# Binding a methionine-rich loop with an antibody Fv

The site on this META domain-containing protein centres on a loop rich in methionine, flanked by strands and helices. Methionine is flexible and largely nonpolar, so it offers burial but little directional chemistry. The problem is to hold such a surface in one defined orientation.

Target sequence: MQEGEWKVVSLGGQNVVTGSPATLLFSEDGQVSGNASCNRLVASYTVRGSEISITPGGTTMMMCPPELMEQEQKMMGLLQAVDTYRIDESGALVLGREAGKQIIARR

Starting Fv: VH: EVQLVESGPSLVKPSQTLSLTCSVTGDSVKYYAYNWIRKFPGNKLEFMGYIMSNGYTYYKPSLKSRISITRDTSKNQYFLQLNSVTAEDTATYYCARHESKSYGEYTYAKYWGQGTSVTVSS VL: DIQMTQTTSSLSASLGDGITISCRASQDISNLVNWYQQKPDGTVKLLIYYANRLQSGVPSRFSGSGSGTDYSLTISNLEQEDIATYFCQQSDLSPLTFGGGTKLEIK

A model of the two together, with the target as the first chain:
Amino acid sequence: MQEGEWKVVSLGGQNVVTGSPATLLFSEDGQVSGNASCNRLVASYTVRGSEISITPGGTTMMMCPPELMEQEQKMMGLLQAVDTYRIDESGALVLGREAGKQIIARR
Amino acid sequence: EVQLVESGPSLVKPSQTLSLTCSVTGDSVKYYAYNWIRKFPGNKLEFMGYIMSNGYTYYKPSLKSRISITRDTSKNQYFLQLNSVTAEDTATYYCARHESKSYGEYTYAKYWGQGTSVTVSS
Amino acid sequence: DIQMTQTTSSLSASLGDGITISCRASQDISNLVNWYQQKPDGTVKLLIYYANRLQSGVPSRFSGSGSGTDYSLTISNLEQEDIATYFCQQSDLSPLTFGGGTKLEIK
Repeated sequence: MQEGEWKVVSLGGQNVVTGSPATLLFSEDGQVSGNASCNRLVASYTVRGSEISITPGGTTMMMCPPELMEQEQKMMGLLQAVDTYRIDESGALVLGREAGKQIIARR
Repeated sequence: EVQLVESGPSLVKPSQTLSLTCSVTGDSVKYYAYNWIRKFPGNKLEFMGYIMSNGYTYYKPSLKSRISITRDTSKNQYFLQLNSVTAEDTATYYCARHESKSYGEYTYAKYWGQGTSVTVSS
Repeated sequence: DIQMTQTTSSLSASLGDGITISCRASQDISNLVNWYQQKPDGTVKLLIYYANRLQSGVPSRFSGSGSGTDYSLTISNLEQEDIATYFCQQSDLSPLTFGGGTKLEIK
């Protein structure tokens, strides 16, 4: 999970918008950073086994086209709500248990 | 050219909902957000939240359970509702427009209203 | 939340003087700091954005400087119209936060 930048490909069972800049980077010091679809995000995280807790720290304040702003709101909501993580057989990062409430990212 | 005017009651009783209106005139740009900001006695400023041109909202986490920001685009008006007010909500309330020249640039509160004073008291 | 500290709450100066108002962030904010002027009648105006960029229509006697956690607003050649309270504000991470303000009086 902590090796390299993850490109977000799916949010809540829906593909990200074409050209989406959404990313996540998990650091060893317990911070997650990245692009929340428009704005830079900072958050903290803790992991125990397959359990994860992400606490949003904040975002910058830029404006992007409406579809990216809507995706950002969804992504930030899902980040706060996910409670598990796994790496699936394809190498994807899957955050969350319920298919309609997951974040799926790839390297 | 762009003018923002806050309006609403100057006195609200505890436990009630504070409702304010920001009326906007002048030129429009497509890259904007309307913020609500308040100044407490003692001159401390607090950002409360914003609504973007597409309707997306952000609320300060400490207020999220009590705040709602909405709009009526036909009247170019933006609204603040703050539920369950207490004396600690006594402040001067401002609306401000953040804007930038293009998508992907940082925004700044370029235009401010004159402010409206609200006292929360029995 | 990023705290913004203006250690000087009030200043008194003479016409023609230069003054500097300091603002410190609780963490590096990458020059994402704005300076606002609030006149005695309550009107608020943006002076400086992105630490050192002068907003259109603002006299060139206003300037901003700094980096990292330490930022300053400088007003040269003070004029009577500069009687106001000056606020710094960070926009690096939501929620946006303001300094406590510095009230300028001119003798």

Binder residues are marked HC (heavy chain) or LC (light chain), and unmarked residues belong to the target. Numbering is sequential along each chain. The structures and binding effects described here, however plausible, are computed rather than measured.

At the start, CDR-H3 and CDR-L3 hydrogen-bond to the target backbone between Thr59 and Met63. Each candidate is built on and compared with the parent sequence, the best design so far.

## 1. HC Glu105Gly

HC Glu105, in CDR-H3, only grazes Met62 and Met63. The glycine variant is predicted to bind far worse, and no reliable complex emerges. Glycine may loosen a loop whose neighbouring residues must align with the target backbone.

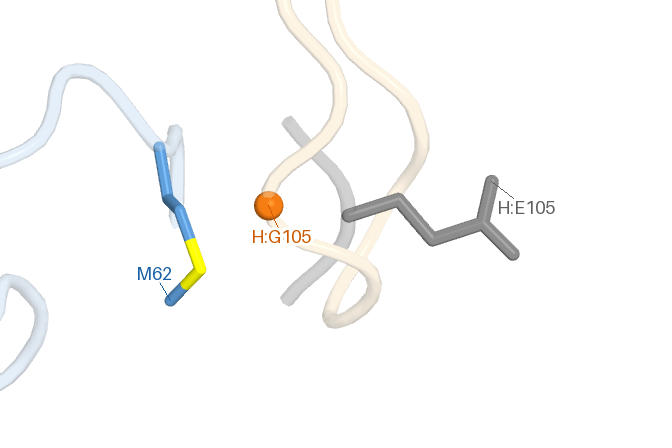
HC Glu105Gly near target Met62, with the old side chain gray, the new residue orange and the target blue. These views use one predicted model apiece and draw its polar contacts as dashes; the text goes by what most predictions agree on, which may be fewer bonds.

## 2. HC Met52Pro + HC Asn54Arg

In CDR-H2, HC Met52 rests against Met63 and Met69, and HC Asn54 against Pro66. Modelling suggests that the pair greatly loosens binding, leaving the binder's placement uncertain. Proline could distort the loop, or arginine could suit this nonpolar patch poorly.

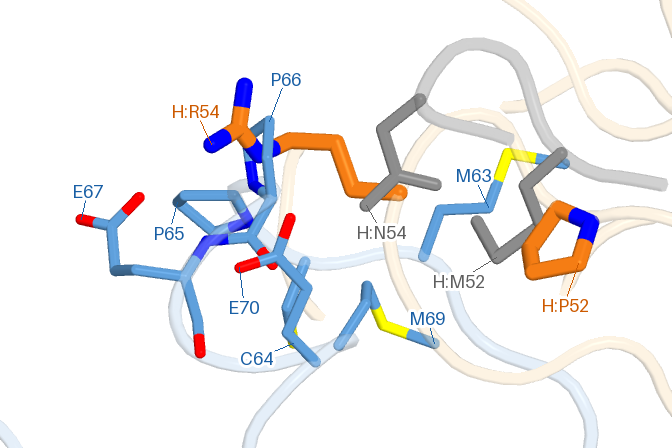
HC Met52Pro + HC Asn54Arg, laid onto the parent's pose, beside target Met63 to Glu67, Met69 and Glu70.

## 3. HC His98Ile + HC Gly104Tyr

Within CDR-H3, HC His98 contacts Met61, while HC Gly104 pairs backbone to backbone with Met63. Following these replacements, the Fv is expected to bind much less tightly. No dependable pose results, though a ring in place of glycine might obstruct the backbone pairing.

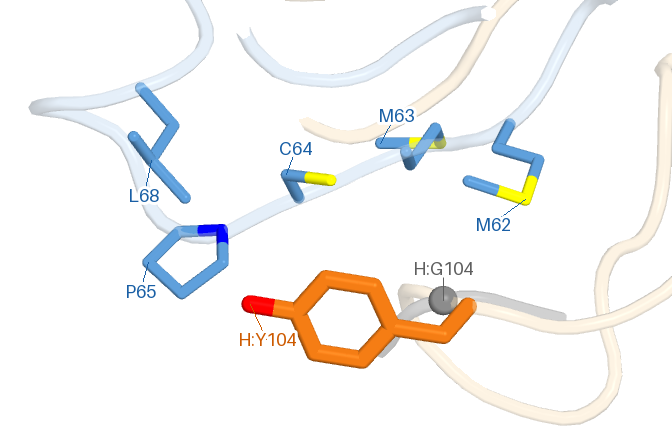
HC Gly104Tyr beside target Met62 to Pro65 and Leu68.

## 4. HC Tyr56Phe + LC Asp92Ser

HC Tyr56 (CDR-H2) lies against Met69 and Gln73. LC Asp92 (CDR-L3) forms a salt bridge with Arg40 and a backbone hydrogen bond with Thr60. This variant binds far worse in the prediction, with no settled orientation. Losing the charge pair is a plausible cause, but the missing hydroxyl may also matter.

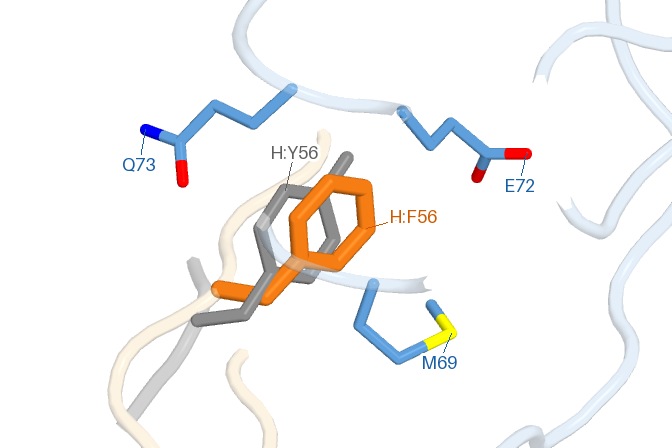
HC Tyr56Phe beside target Met69, Glu72 and Gln73.

## 5. HC Asn54Gly + HC Tyr103Ala

HC Asn54 touches Pro66, and HC Tyr103, in CDR-H3, covers Cys64 and Pro65. The modelled complex suggests that binding is about unchanged, and the parent sequence stays. HC Gly54 loses contact, HC Ala103 still reaches Pro65, and HC Tyr31 picks up Met63, perhaps offsetting the smaller side chains.

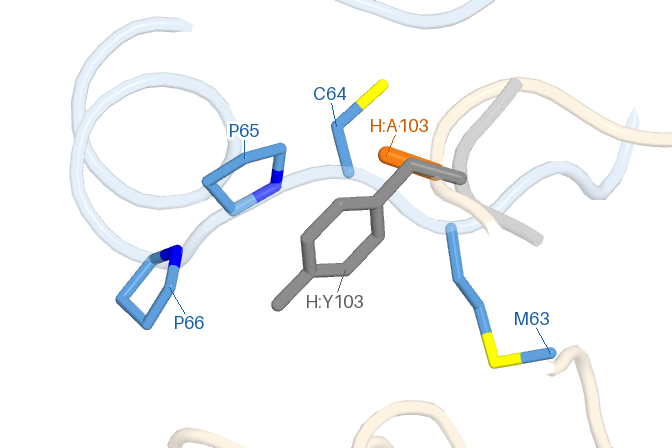
HC Tyr103Ala beside target Met63 to Pro66.

## 6. HC Tyr32Gly

HC Tyr32, in CDR-H1, makes only glancing contact with Met63. Following its replacement, the Fv is predicted to bind more tightly, and this becomes the parent sequence.

The glycine is just as peripheral, but HC Thr107 gains Met62, while HC Met52 and HC Tyr56 release Met69. These contacts do not clearly explain the gain; removing the ring may let nearby loops settle differently.

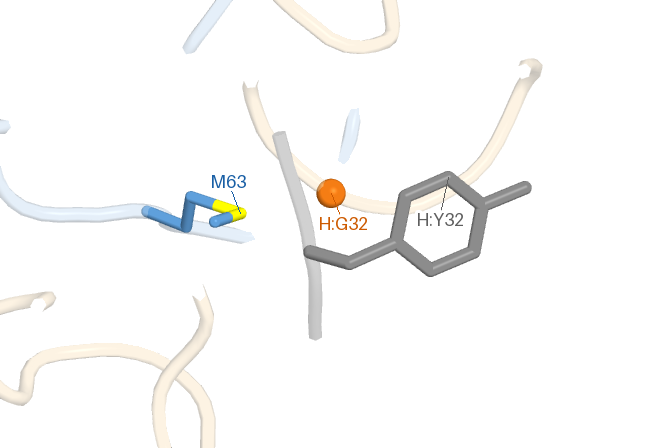
HC Tyr32Gly near target Met63.

## 7. HC Tyr103Ile + LC Leu32Ile

HC Tyr103 lies over Cys64 and Pro65, while LC Leu32 (CDR-L1) brushes Thr60. The variant is predicted to bind worse. HC Ile103 keeps the same partners, LC Ile32 loses touch with the target, and LC Leu96 gains Met61. The contacts leave the decline unexplained, although beta-branching could strain either loop.

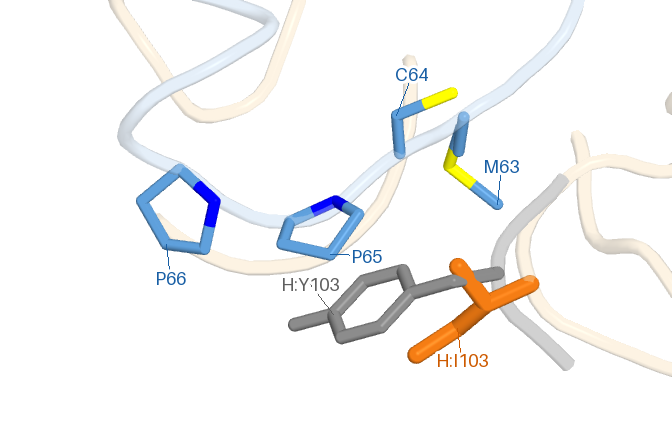
HC Tyr103Ile beside target Met63 to Pro66.

## 8. HC Tyr50Ile + LC Ser91Gly

HC Tyr50 (CDR-H2) presses on Met61, and LC Ser91 (CDR-L3) skims Thr60 and Met61. The modelled complex suggests looser binding than the parent's.

HC Ile50 still meets Met61, LC Gly91 disengages, and the pose shifts. HC Phe47 gains Met61 and CDR-H2 gains Met63 and Met69, but HC His98 loses Met61 and HC Tyr106 loses Thr60 and Met62. The smaller residues may reshape the pocket around Met61 at the expense of CDR-H3.

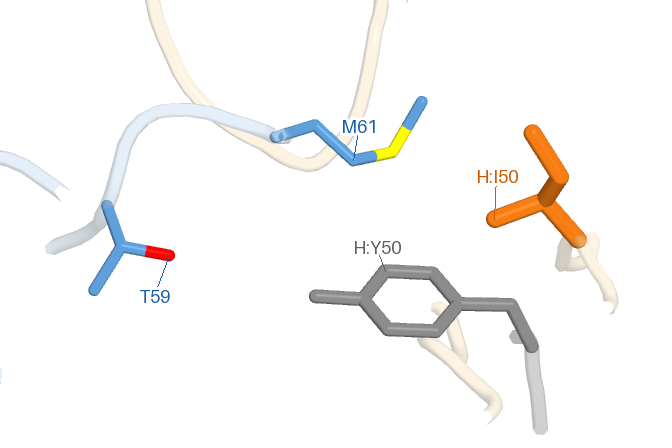
HC Tyr50Ile beside target Thr59 and Met61.

## 9. HC Ala33Tyr + HC Ser53Phe

HC Ala33 (CDR-H1) scarcely reaches Met61 and Met63, and HC Ser53 (CDR-H2) has no consistent partner. With both replaced, the Fv is expected to bind more tightly, and the pair is carried forward.

HC Tyr33 lies against Met61 and Met62 and hydrogen-bonds to Asn39 and the Met62 backbone. HC Phe53 covers Pro66 and Met69. Elsewhere, HC Met52 regains Met69, HC Tyr103 reaches Met63, and HC Glu105 pairs with the Met63 backbone. The rings probably fill unused space, with the hydroxyl adding direction, but their contributions cannot be separated.

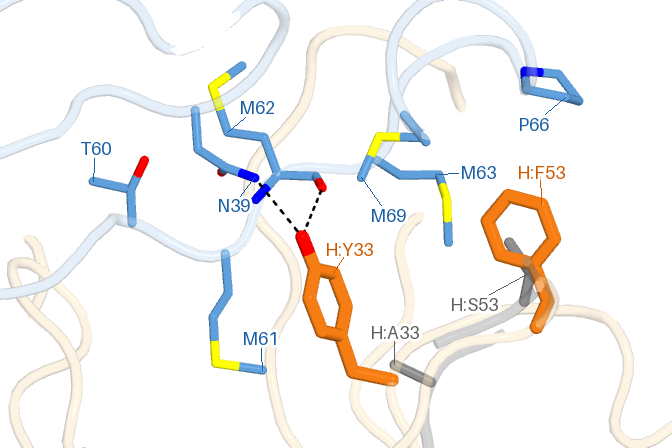
HC Ala33Tyr + HC Ser53Phe beside target Asn39, Thr60 to Met63, Pro66 and Met69.

## 10. HC Tyr33Thr + HC Tyr103Gly

HC Tyr33 links Asn39, Met61 and Met62, while HC Tyr103 spans Met63 to Pro65. This variant is computed to bind far worse and finds no convincing pose. Removing both rings probably strips too much support from the target loop.

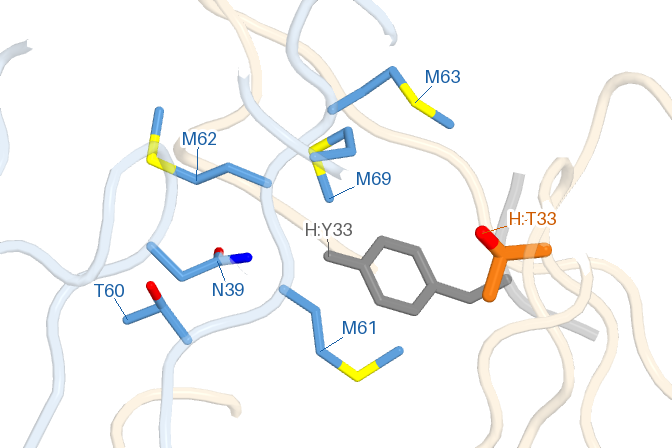
HC Tyr33Thr, laid onto the parent's pose, near target Asn39, Thr60 to Met63 and Met69.

## 11. HC Tyr103Phe + HC Tyr106Ile

In CDR-H3, HC Tyr103 covers Met63 to Pro65, and HC Tyr106 leans on Thr60 and Met62. The modelled complex suggests that these replacements sharply weaken binding. HC Phe103 keeps its partners, but HC Ile106 merely grazes Met61 and Met62, and HC Glu105 loses its bond to Met63. That points toward HC Tyr106Ile as the cause, without isolating it.

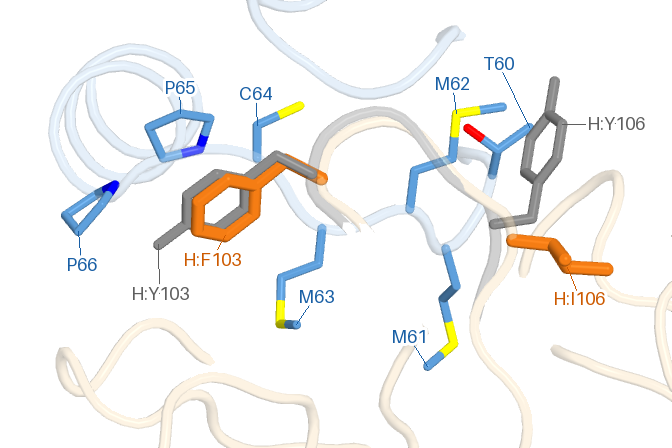
HC Tyr103Phe + HC Tyr106Ile along target Thr60 to Pro66.

## 12. HC Tyr56Phe + HC Tyr103Gly

HC Tyr56 now touches Gln73, and HC Tyr103 lies along Met63 to Pro65. Following these replacements, the Fv is predicted to bind much less tightly.

HC Phe56 keeps Gln73, whereas HC Gly103 hardly reaches Met62 and Met63. HC Gly104 and HC Glu105 lose their backbone bonds to Met63, and HC Tyr33 trades Asn39 for Met63. Since alanine is tolerated in candidate 5, albeit in another background, glycine's flexibility may matter more than the lost ring. HC Tyr56Phe, shared with candidate 4, may also contribute.

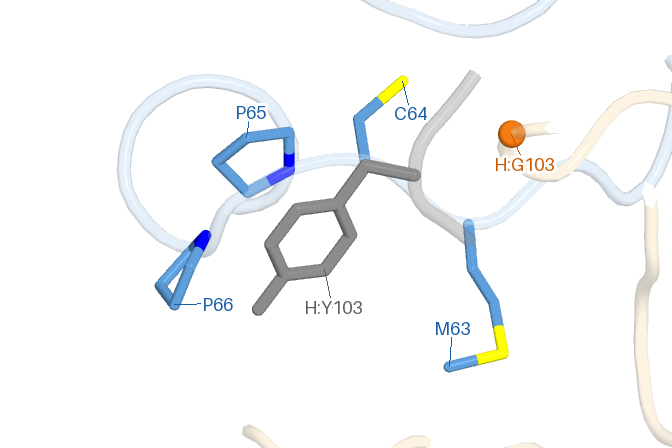
HC Tyr103Gly beside target Met63 to Pro66.

## 13. HC Ser100Arg + LC Ser94His

HC Ser100 (CDR-H3) brushes Met63, and LC Ser94 (CDR-L3) hydrogen-bonds to the Thr59 backbone. The variant is predicted to bind far worse.

LC His94 keeps that bonding, adds a bond to Thr59 and reaches Met61, while HC Arg100 finds no stable partner. HC Tyr33 gives up Asn39 and its packing against Met62 for Met63, and HC Thr107 loses a bond to Met61. Added bulk or charge seems to disturb the centre of the interface, outweighing the local gains.

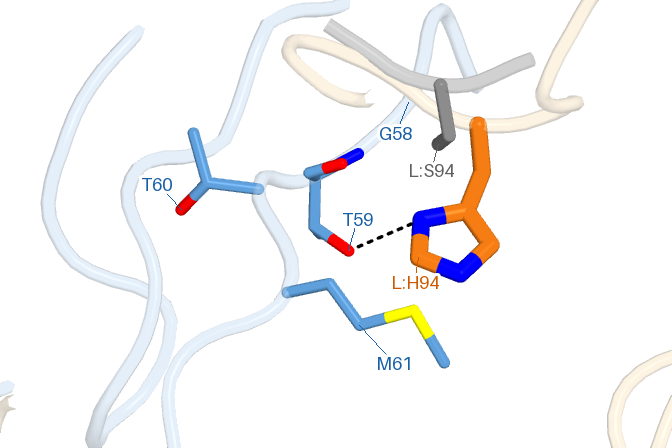
LC Ser94His beside target Gly58 to Met61.

## 14. HC Ser102Lys

HC Ser102, in CDR-H3, sits at the fringe of Met63. The modelled complex suggests that lysine loosens binding greatly. HC Lys102 makes no lasting contact, HC Gly104 and HC Glu105 unpair from Met63, and HC Tyr33 again exchanges Asn39 for Met63. A new bond from HC Lys64 to Gln80 does not compensate. The long, charged side chain probably alters how CDR-H3 sits.

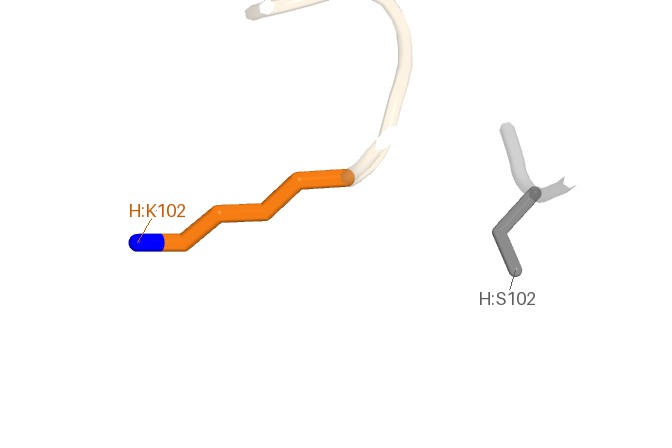
HC Ser102Lys, with the parent laid onto the new pose and no target residue close enough to draw.

## 15. HC Ser100His + LC Ser94Thr

HC Ser100 lightly touches Met63, and LC Ser94 holds the Thr59 backbone. Following these replacements, the Fv is expected to bind more tightly, and both enter the parent sequence.

HC His100 settles against Met63, as do HC Tyr33 and HC Met52, although HC Phe53 leaves Pro66 and Met69. LC Thr94 preserves the Thr59 bonds and adds Met61, consistent with keeping a hydroxyl while gaining a methyl. Unlike candidate 13, this pair appears to add packing without disrupting the central hydrogen bonds.

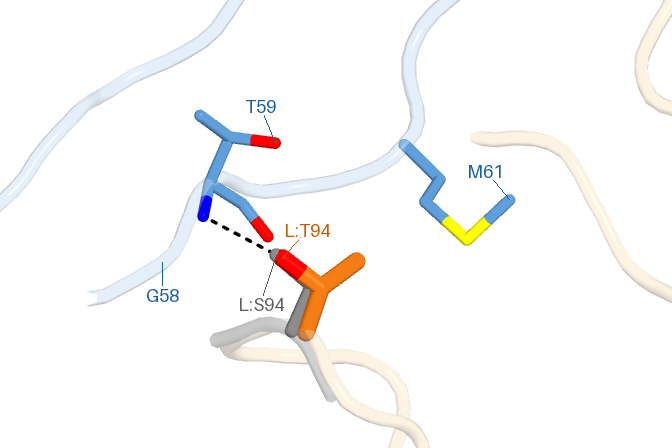
LC Ser94Thr beside target Gly58, Thr59 and Met61.

## 16. HC Tyr33Asp + LC Thr94Ser

HC Tyr33 engages Asn39 and Met61 to Met63, while LC Thr94 contacts Thr59 and Met61. This variant binds far worse in the prediction. HC Asp33 falls out of contact, and LC Ser94 keeps only Thr59. HC Phe53 returns to Pro66 and Met69, while HC Tyr31 loses Pro66 and HC Met52 loses Met63. Because LC Ser94 serves in earlier parents, the likelier cause is exchanging a ring for a short carboxylate beside the methionines.

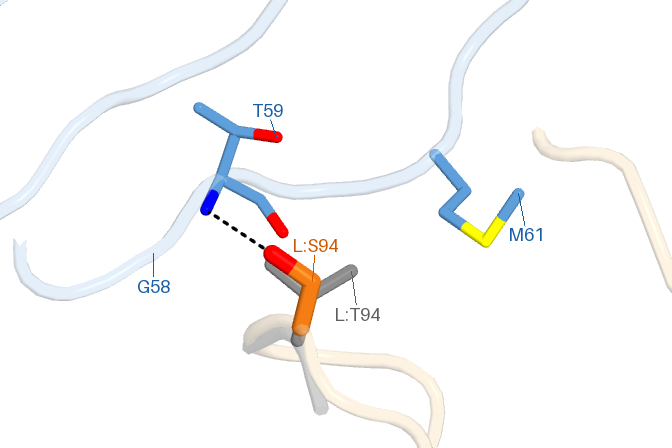
LC Thr94Ser beside target Gly58, Thr59 and Met61.

## What this target wants

The best design is candidate 15, carrying HC Tyr32Gly + HC Ala33Tyr + HC Ser53Phe + HC Ser100His + LC Ser94Thr. It is predicted to bind far better than the starting Fv, with a confidently modelled interface.

Final Fv: VH: EVQLVESGPSLVKPSQTLSLTCSVTGDSVKYGYYNWIRKFPGNKLEFMGYIMFNGYTYYKPSLKSRISITRDTSKNQYFLQLNSVTAEDTATYYCARHEHKSYGEYTYAKYWGQGTSVTVSS VL: DIQMTQTTSSLSASLGDGITISCRASQDISNLVNWYQQKPDGTVKLLIYYANRLQSGVPSRFSGSGSGTDYSLTISNLEQEDIATYFCQQSDLTPLTFGGGTKLEIK

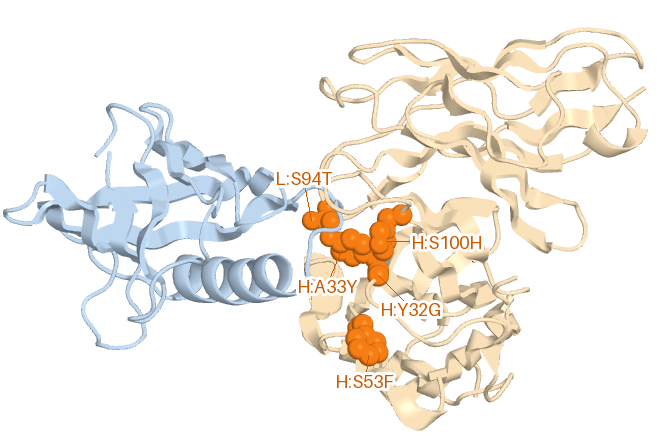
The final complex, with the target pale blue, the binder pale orange and side chains that differ from the start as orange spheres.

The predictions favor a binder that pairs with the target backbone and surrounds the methionines with uncharged, often aromatic side chains. LC Thr94 pairs with Thr59, HC Thr107 with Met61, and HC Gly104 and HC Glu105 with Met63. HC Tyr50, HC His98, LC Thr94 and LC Leu96 enclose Met61, HC Tyr106 covers Met62, and HC Met52, HC His100 and HC Tyr103 meet Met63. HC Tyr33 spans these methionines and reaches Asn39. At the edge, the models retain acidic LC Asp92 opposite Arg40 and nonpolar LC Leu93 against Val42.

The predictions disfavor glycine at HC 105 and lysine at HC 102, even though the original residues hardly touch the target. Paired replacements also caution, less conclusively, against glycine at HC 103, bulk at HC 104, arginine at HC 100, and removing the rings at HC 33, HC 50 or HC 106. They favor added packing where the backbone pairing survives it.